Interface mutations in a minibinder designed against PhoB

The target was the phosphate regulon transcriptional regulatory protein PhoB from a Gemmatimonadota bacterium, possibly a single domain of it: MDELRSRGFRHAPAVIVLTGCDAIGDLDVTRGIDDFICAPYNVREFDLRIKNVLWRRHSVQIQDMIVWGDLLINLGNYEVTIRGKAIDLTLKEYELLKHLARHRGRVFTRDELLTAVWGYDYFSGTRTVDVHVRRLRMKIERHGVHIITTVRGVGYKFGD

The starting design was a 64-residue minibinder: GPPPPIELEYEAKGRTFLKLVVLPNAFEEFDKFLEKYGEELEASVNRARAFAKVPIEAEEAAEQ

Predicted structure:
């Protein structure tokens, strides 16, 4: 069992292959390389290709996660952790948390949240939002992480 | 048989973030490149190391 992959803490290095110009056709790009450079070698090309490979990996990693103190929201696999311990959320609880966290600091009305998370045609009322906020607070804020602020008379926002 | 590739690994905060794999058909040209531009390559890697630390530090924060 790959302990590093199961924890989500480690990533394989970026791999750049250096090859001779005449043999470029023999390069198997499907075997886990990120880029290649053929001779003759140019220092400006090295610099740009290294930056590009790392920029792509860095951007994907940041886009895949939201970090808020000890709370980590993984957008790629729907995992939410606090200090590395998974928090069991329903799909709607996860989607509500994600929507608020993606718009950190913006105050959403209950109607806006109902539409964004449950859909335009959801009709049963805004109390559904209040119940889900309460559940999120019970599951997450008991661990010392403040995630959702109630703005009286208006709605909810993520953060302080 | 042909010699194995040369692998150059670079670390940030104890983790390998970049690996250059030099195939045998490139050994001569790479040696020439290093003789002339080795310091510039290392400078490029050092700039990249600073960039690579950001996602590692984010993962360490999540572990704590």
């Amino acid at each position: 069992m790959d302990e590093l992959r199961s924890r989500g803490f480690r990533h394989a290095p970026a791999v750049i292959v250096l090859t001779g110009c005449d043999a470029i056709g023999d390069l198997d790009v499907t075997r886990g390389i990120d880029d290649f450079i053929c001779a003759p070698y140019n220092v400006r090309e090295f610099d740009l290709r290294i930056k590009n490979v790392l920029w792509r990996r860095h951007s994907v990693q940041i886009q895949d996660m939201i970090v808020w103190g000890d709370l980590l929201i993984n957008l790629g696999n729907y995992e939410v952790t606090i200090r590395g311990k998974a928090i069991d959320l329903t799909l709607k609880e996860y989607e509500l948390l994600k929507h608020l966290a993606r718009h950190r600091g913006r105050v959403f009305t209950r109607d806006e949240l109902l539409t964004a998370v449950w859909g335009y045609d959801y009709f049963s009322g805004t109390r559904t939002v209040d119940v889900h906020v309460r559940r999120l607070r019970m599951k997450i804020e008991r661990h010392g992480v403040h995630i959702i602020t109630t703005v009286r008379g208006v709605g909810y926002k993520f953060g302080d | 048989g042909p010699p194995p590739p040369i692998e150059l690994e670079y670390e940030a905060k104890g983790r390998t973030f970049l690996k250059l794999v030099v195939l045998p058909n490139a050994f001569e040209e790479f040696d020439k490149f290093l003789e002339k531009y080795g310091e510039e390559l290392e400078a490029s890697v050092n700039r990249a190391r600073a960039f690579a630390k950001v996602p590692i530090e984010a993962e360490e924060a999540a572990e704590q």

In the starting model, the binder's second strand paired with target residues Ala14 to Leu18 through backbone hydrogen bonds. The binder's helix ran past target Tyr41 and along the target helix bearing Val43, Phe46, Asp47 and His58. All structures were predicted, and each outcome came from comparing computed interfaces rather than from measurement. Each design was built from, and judged against, the best so far, called the incumbent.

The design with Phe17Met, Val21Ala and Asn25Leu underperformed the start in silico. Strand pairing survived, but Ala21 no longer reached target Val17, and Leu25 replaced hydrogen bonds to target Thr19 and Gly20 with packing. Met17 kept its predecessor's contacts, and the binder shifted. Either the shorter strand side chain or the missing hydrogen bonds could have been responsible.

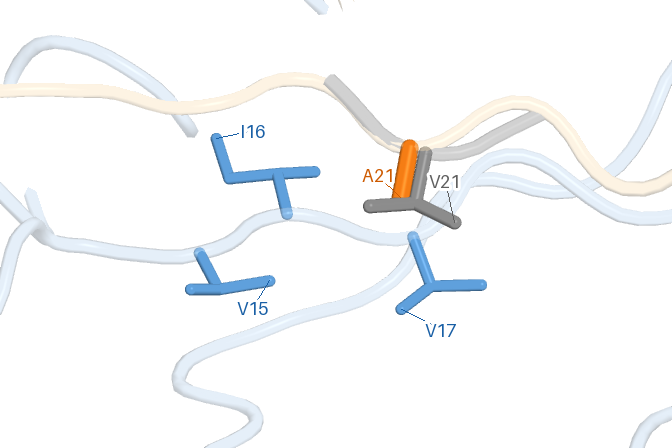
Val21Ala beside target Val15, Ile16 and Val17, with the old side chain gray, the new one orange and target residues blue. Only one of the repeated predictions is pictured each time, with dashes for its possible hydrogen bonds; the text counts only contacts that most of the models share.

Leu20Tyr with Arg47Phe left computed binding about level. On the strand, Tyr20 kept target Ile16 and exchanged target Leu18 for Phe46. On the helix, Phe47 gave up a salt bridge to target Asp47 but lay against target Lys51, where arginine had brought like charges together. These gains and losses may have cancelled.

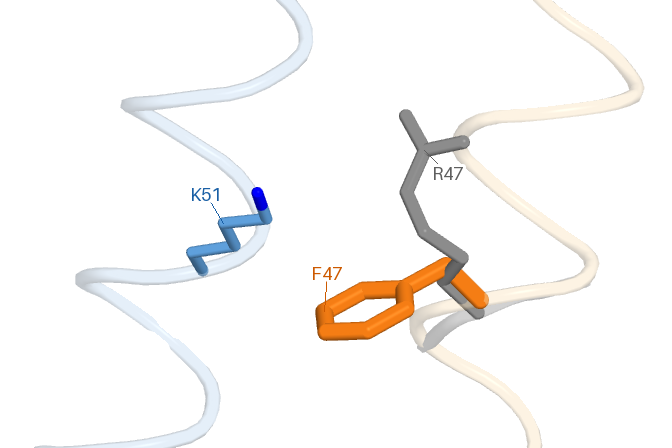
Arg47Phe near target Lys51, with the old binder superimposed on the new pose.

Ser44Asp and Phe51Gln together made little difference to the prediction. Asp44 lost the serine's hydrogen bond to target Asp47 and placed a negative charge beside it, while helix position 51 stayed marginal to the interface. The binder shifted, and the contacts did not explain why the like charges cost so little.

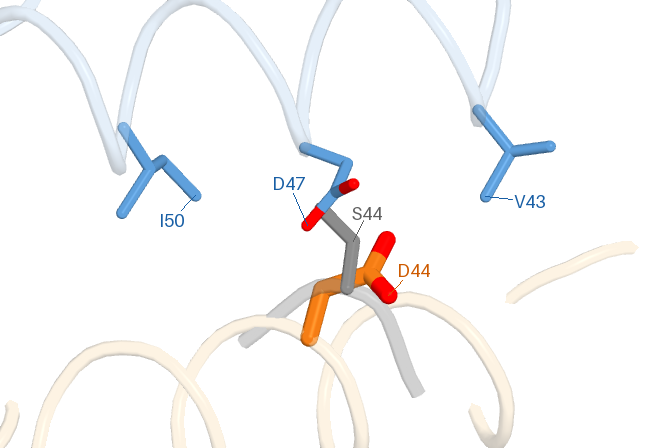
Ser44Asp with target Val43, Asp47 and Ile50.

With Leu18Gln and Glu63Lys, computed binding went down. The binder's Leu18 had reached from the strand into a hydrophobic patch of target Ala14, Ile16 and Ile50. Glutamine hydrogen-bonded to the Ala14 backbone but left both isoleucines, and the pose moved. Position 63 made no lasting contact in either form, so the lost hydrophobic packing was the likelier cause.

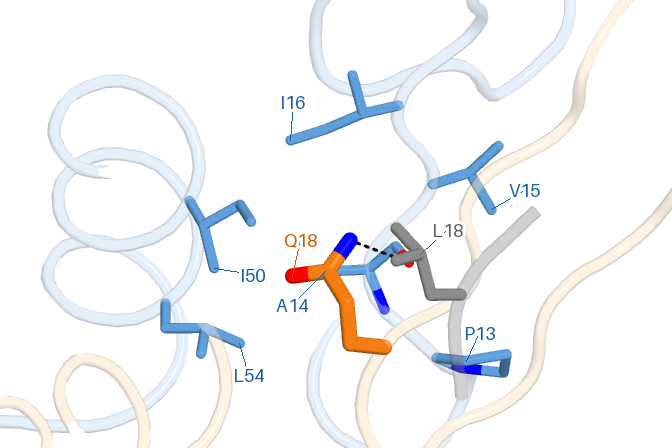
Leu18Gln among target Ala14, Ile16, Ile50 and Leu54.

The pair Val21Gly and Val22Ile came out far behind in the prediction. The complex could not be modelled reliably, so the new contacts were unknown. In the incumbent, Val21 had made backbone hydrogen bonds to target Ile16 and Leu18, and Val22 had rested on that leucine. Flexible glycine may have destabilized the pairing strand, although its effect was not isolated.

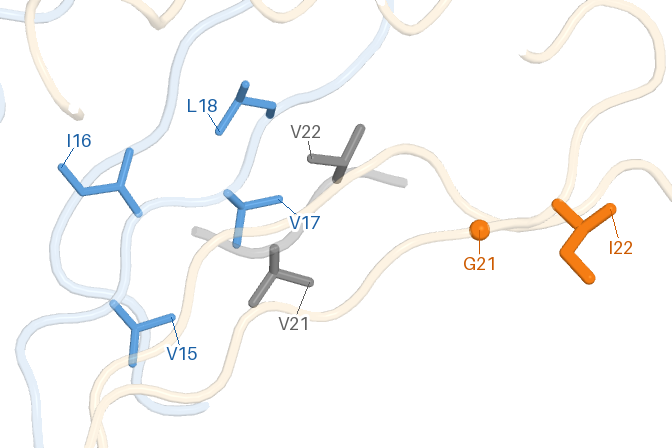
Val21Gly and Val22Ile, placed on the earlier pose beside target Val15 to Leu18.

A design carrying Tyr37His, Arg47Phe and Glu59Tyr roughly tied with the incumbent in silico. Along the helix, His37 still met target Val43, Phe47 lay against target Lys51, Asp70 and Leu72, and Tyr59 touched target His11 in place of hydrogen-bonding to it. The added packing may only have offset the lost polar contacts, including the salt bridge to target Asp47.

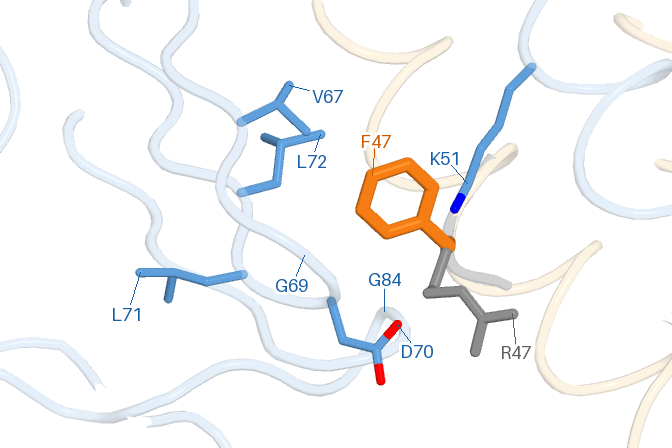
Arg47Phe with target Lys51, Asp70 and Leu72, the old binder overlaid on the new pose.

Pro55Ala combined with Glu59Tyr outperformed the incumbent in silico, and both mutations were carried forward. Ala55 kept target His58 but lost Gln61, while Tyr59 hydrogen-bonded to target Arg10 and the Arg7 backbone and packed against Arg10. Elsewhere, binder Phe51 gained target Ile62. Because Glu59Tyr had already appeared without net benefit, removing a helix-distorting proline may have helped seat this end of the binder.

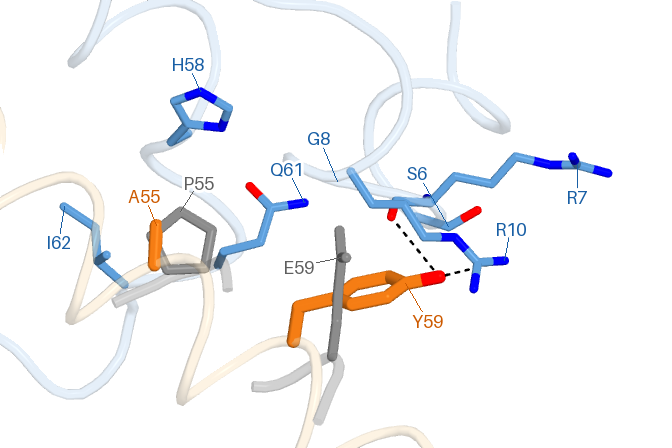
Pro55Ala and Glu59Tyr near target Arg7, Arg10, His58 and Gln61, the old binder overlaid on the new pose.

Leu34Gln, Tyr37His and Tyr59Glu left the binder about as likely to bind as the new incumbent, by the model. Position 34 stayed off the interface, and His37 retained target Val43. Glu59 lost the tyrosine's hydrogen bonds but touched target Arg10 and Gln61, and binder Lys53 gained a salt bridge to target Glu79. Tyrosine therefore seemed replaceable at position 59.

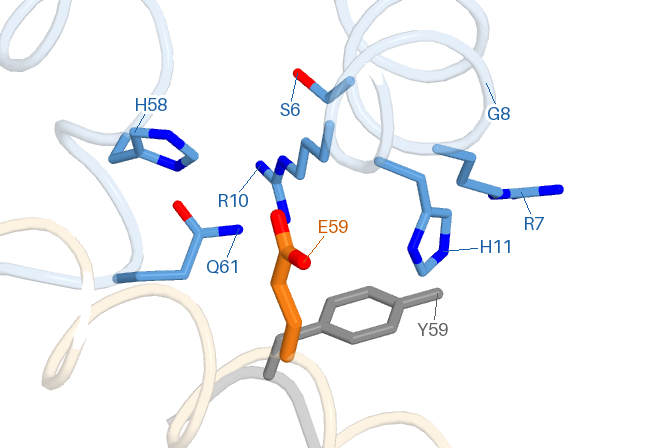
Tyr59Glu with target Arg7, Arg10 and Gln61.

Computed binding held roughly steady with Phe17Tyr, Val21Ile and Phe30Trp. Both strand residues kept their backbone hydrogen bonds, although Tyr17 lost target Phe9 and Leu54, and Ile21 moved from target Val17 to Val15. Trp30 covered target Leu18, Tyr41 and Phe46 as phenylalanine had. Unlike alanine or glycine, isoleucine shares valine's strand-favoring branched shape, which may explain its tolerance at position 21.

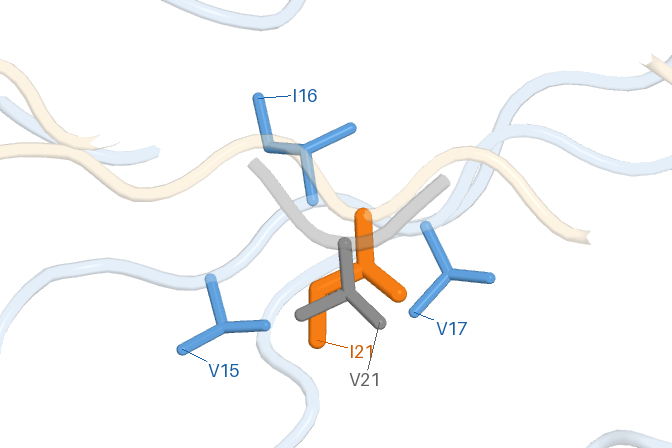
Val21Ile beside target Val15, Ile16 and Val17.

Arg15Gln with Phe33Tyr came out about even in the prediction. Gln15, on the strand, left target Arg10 and only grazed His11. Tyr33 preserved the helix's packing against target Tyr41, Asn42, Val43 and Phe46, and its added hydroxyl found no evident partner on the target.

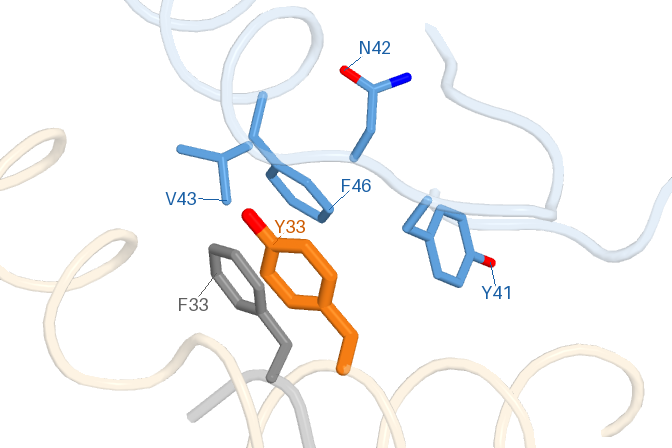
Phe33Tyr against target Tyr41, Asn42, Val43 and Phe46.

Leu18Tyr and Ala50Glu made the design less likely to bind, by the model. Tyr18 still contacted target Ala14, Ile16 and Ile50, and Glu50 had no stable partner. However, binder Phe30 lost target Tyr41 and Phe46. The larger ring at position 18 may have disturbed the fit nearby, though a contribution from Glu50 could not be excluded.

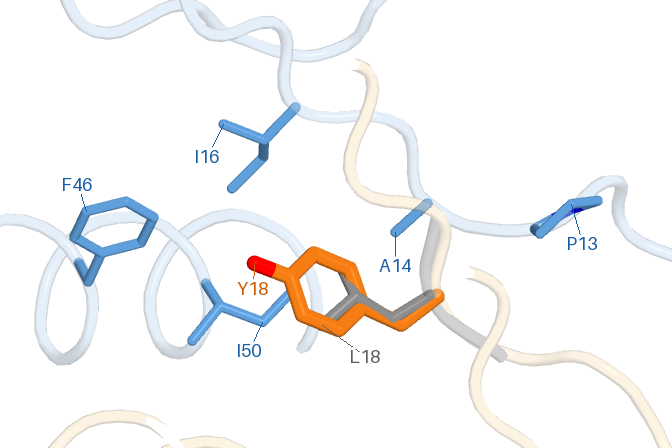
Leu18Tyr with target Ala14, Ile16 and Ile50, the old binder superimposed on the new pose.

The combination of Phe30Ile, Arg47Asp and Glu63Asp performed much like the incumbent in silico. Ile30 kept target Leu18 and Tyr41 but not Phe46. The binder's new Asp47 faced the target's Asp47, turning a salt bridge into a like-charge pair, and Asp63 traded a salt bridge with target Arg10 for a hydrogen bond to Ser6. Neither bridge appeared essential.

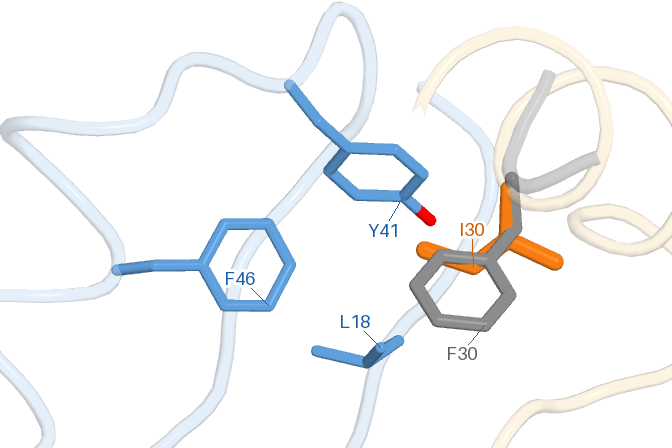
Phe30Ile with target Leu18, Tyr41 and Phe46.

After Leu18Trp, Glu40Asp and Val54Pro, computed binding went down sharply. Trp18 lost target Ile16 and reached Leu54 as the binder shifted. Asp40 still met target Val43, whereas Pro54 lost the valine's contact with target Met65. An oversized strand residue and a proline within the helix were both plausible causes.

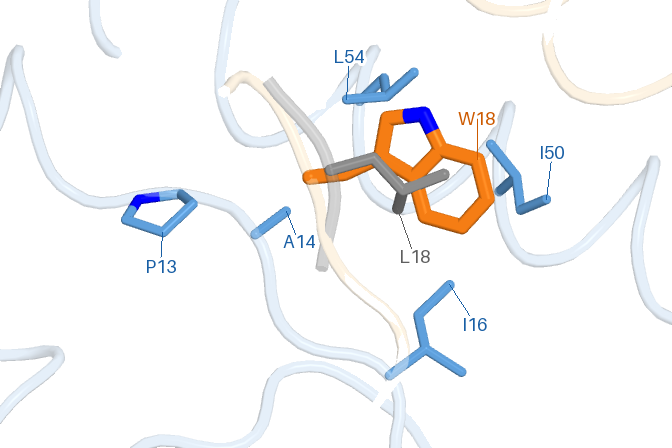
Leu18Trp among target Ala14, Ile16, Ile50 and Leu54, the old binder overlaid on the new pose.

The design with Arg15Lys, Leu20Glu and Glu57Arg greatly underperformed in silico. No dependable binding arrangement emerged. Previously, Arg15 had touched target Arg10, Leu20 had rested on target Ile16, and Glu57 had only brushed target Asn77. Since tyrosine had been tolerated at position 20, a charge facing this hydrophobic surface was a reasonable suspect, though unproven.

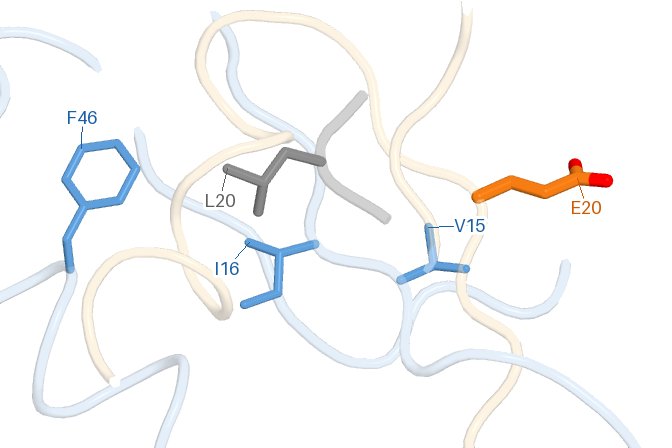
Leu20Glu, placed on the earlier pose near target Val15, Ile16 and Phe46.

Asn25His and Tyr59Asp left computed binding essentially unchanged. Near the start of the helix, His25 kept the hydrogen bond to the target's Gly20 backbone, added one to Thr19, and packed against Thr19 and Ala23. Asp59 retained only glancing contacts. A gain at one end of the helix may have balanced a loss at the other, or both may have mattered little.

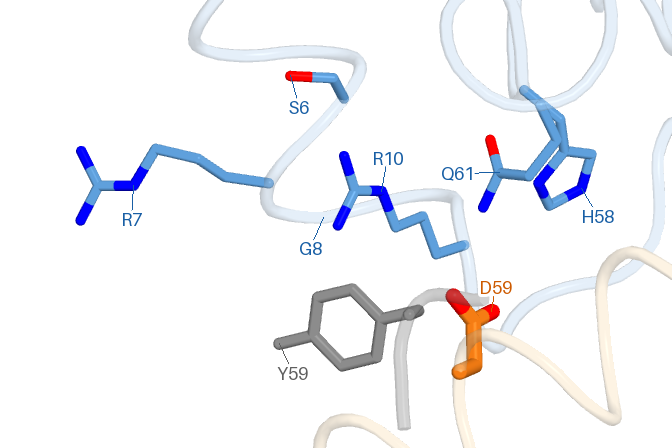
Tyr59Asp with target Arg7, Arg10, His58 and Gln61.

Phe33Val, Ser44Ile and Arg47Phe came out ahead in the prediction, and all three passed into the incumbent. Val33 kept only target Tyr41, and Ile44 lay against target Asp47 without the former hydrogen bond. Phe47 exchanged its predecessor's salt bridge for packing with target Lys51, Asp70, Leu72 and Arg83. Further along, binder Lys53, Val54 and Glu57 gained target Glu79, Asp64 and Asn74, respectively. Arg47Phe had brought no net gain in earlier combinations, so the advantage probably depended on the accompanying or inherited mutations.

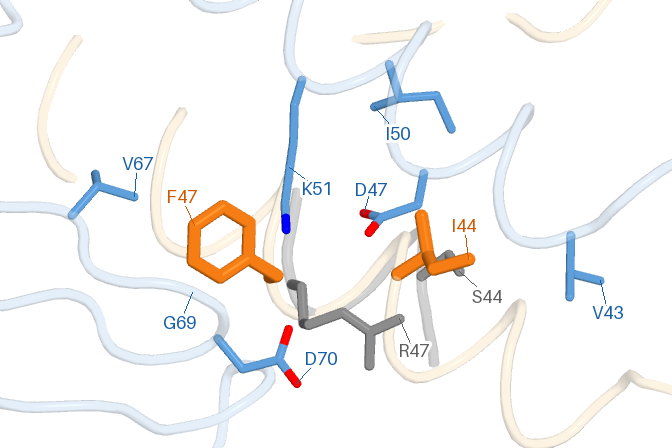
Arg47Phe and Ser44Ile near target Val43, Asp47, Lys51 and Asp70.

Leu20Tyr, Tyr37His and Glu42Gln approximately matched this incumbent in silico and were not retained. Where Leu20 had only skimmed target Ile16, tyrosine reached target Leu18, Phe46 and Ile50. His37 kept target Val43, and position 42 stayed out of contact. Binder Tyr59 and Ala62 both lost target Ser6, perhaps offsetting the added hydrophobic packing.

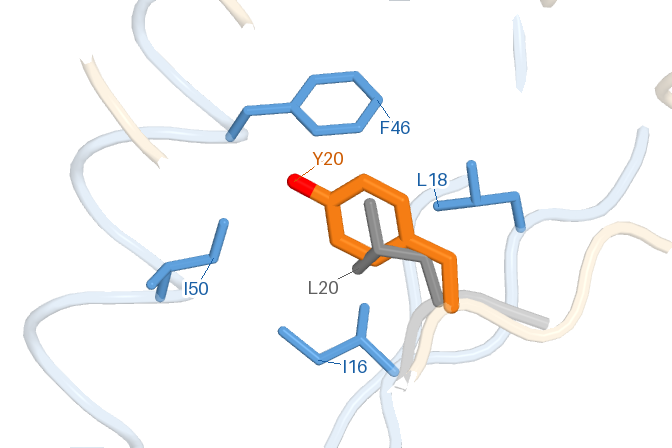
Leu20Tyr with target Ile16, Leu18, Phe46 and Ile50.

The best design overall carried Phe33Val, Ser44Ile, Arg47Phe, Pro55Ala and Glu59Tyr, and came out ahead of the start in the prediction: GPPPPIELEYEAKGRTFLKLVVLPNAFEEFDKVLEKYGEELEAIVNFARAFAKVAIEAYEAAEQ

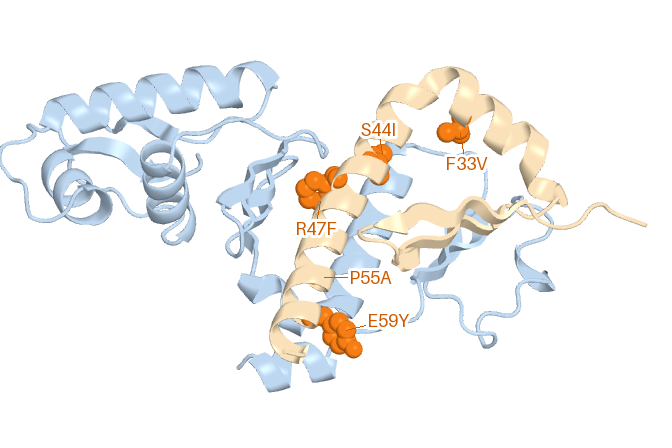
The whole final complex, with the target pale blue, the binder pale orange and side chains that differ from the start as orange spheres.

Against this target, the predictions favored a strand that paired with target Ala14, Ile16 and Leu18 through the backbone of binder positions 17, 19, 21 and 23. They favored leucine at binder position 18, an uncharged and largely hydrophobic residue such as leucine or tyrosine at 20, and valine or isoleucine at 21.

On the binder's helix, they favored hydrophobic residues at 30 and 33, with latitude in size, over target Leu18, Tyr41 and Phe46. In the best model, Ile44 and Phe47 lay over target Asp47 and Lys51, Phe51 sat among target Leu54, Trp55, Ile62, Met65 and Val67, and Ala55 met target His58. Binder positions 37 and 59 were more permissive. The features to avoid, each inferred from designs with several mutations, were polar or bulky aromatic residues at 18, a negative charge at 20, alanine or glycine at 21, and proline at 54 or 55.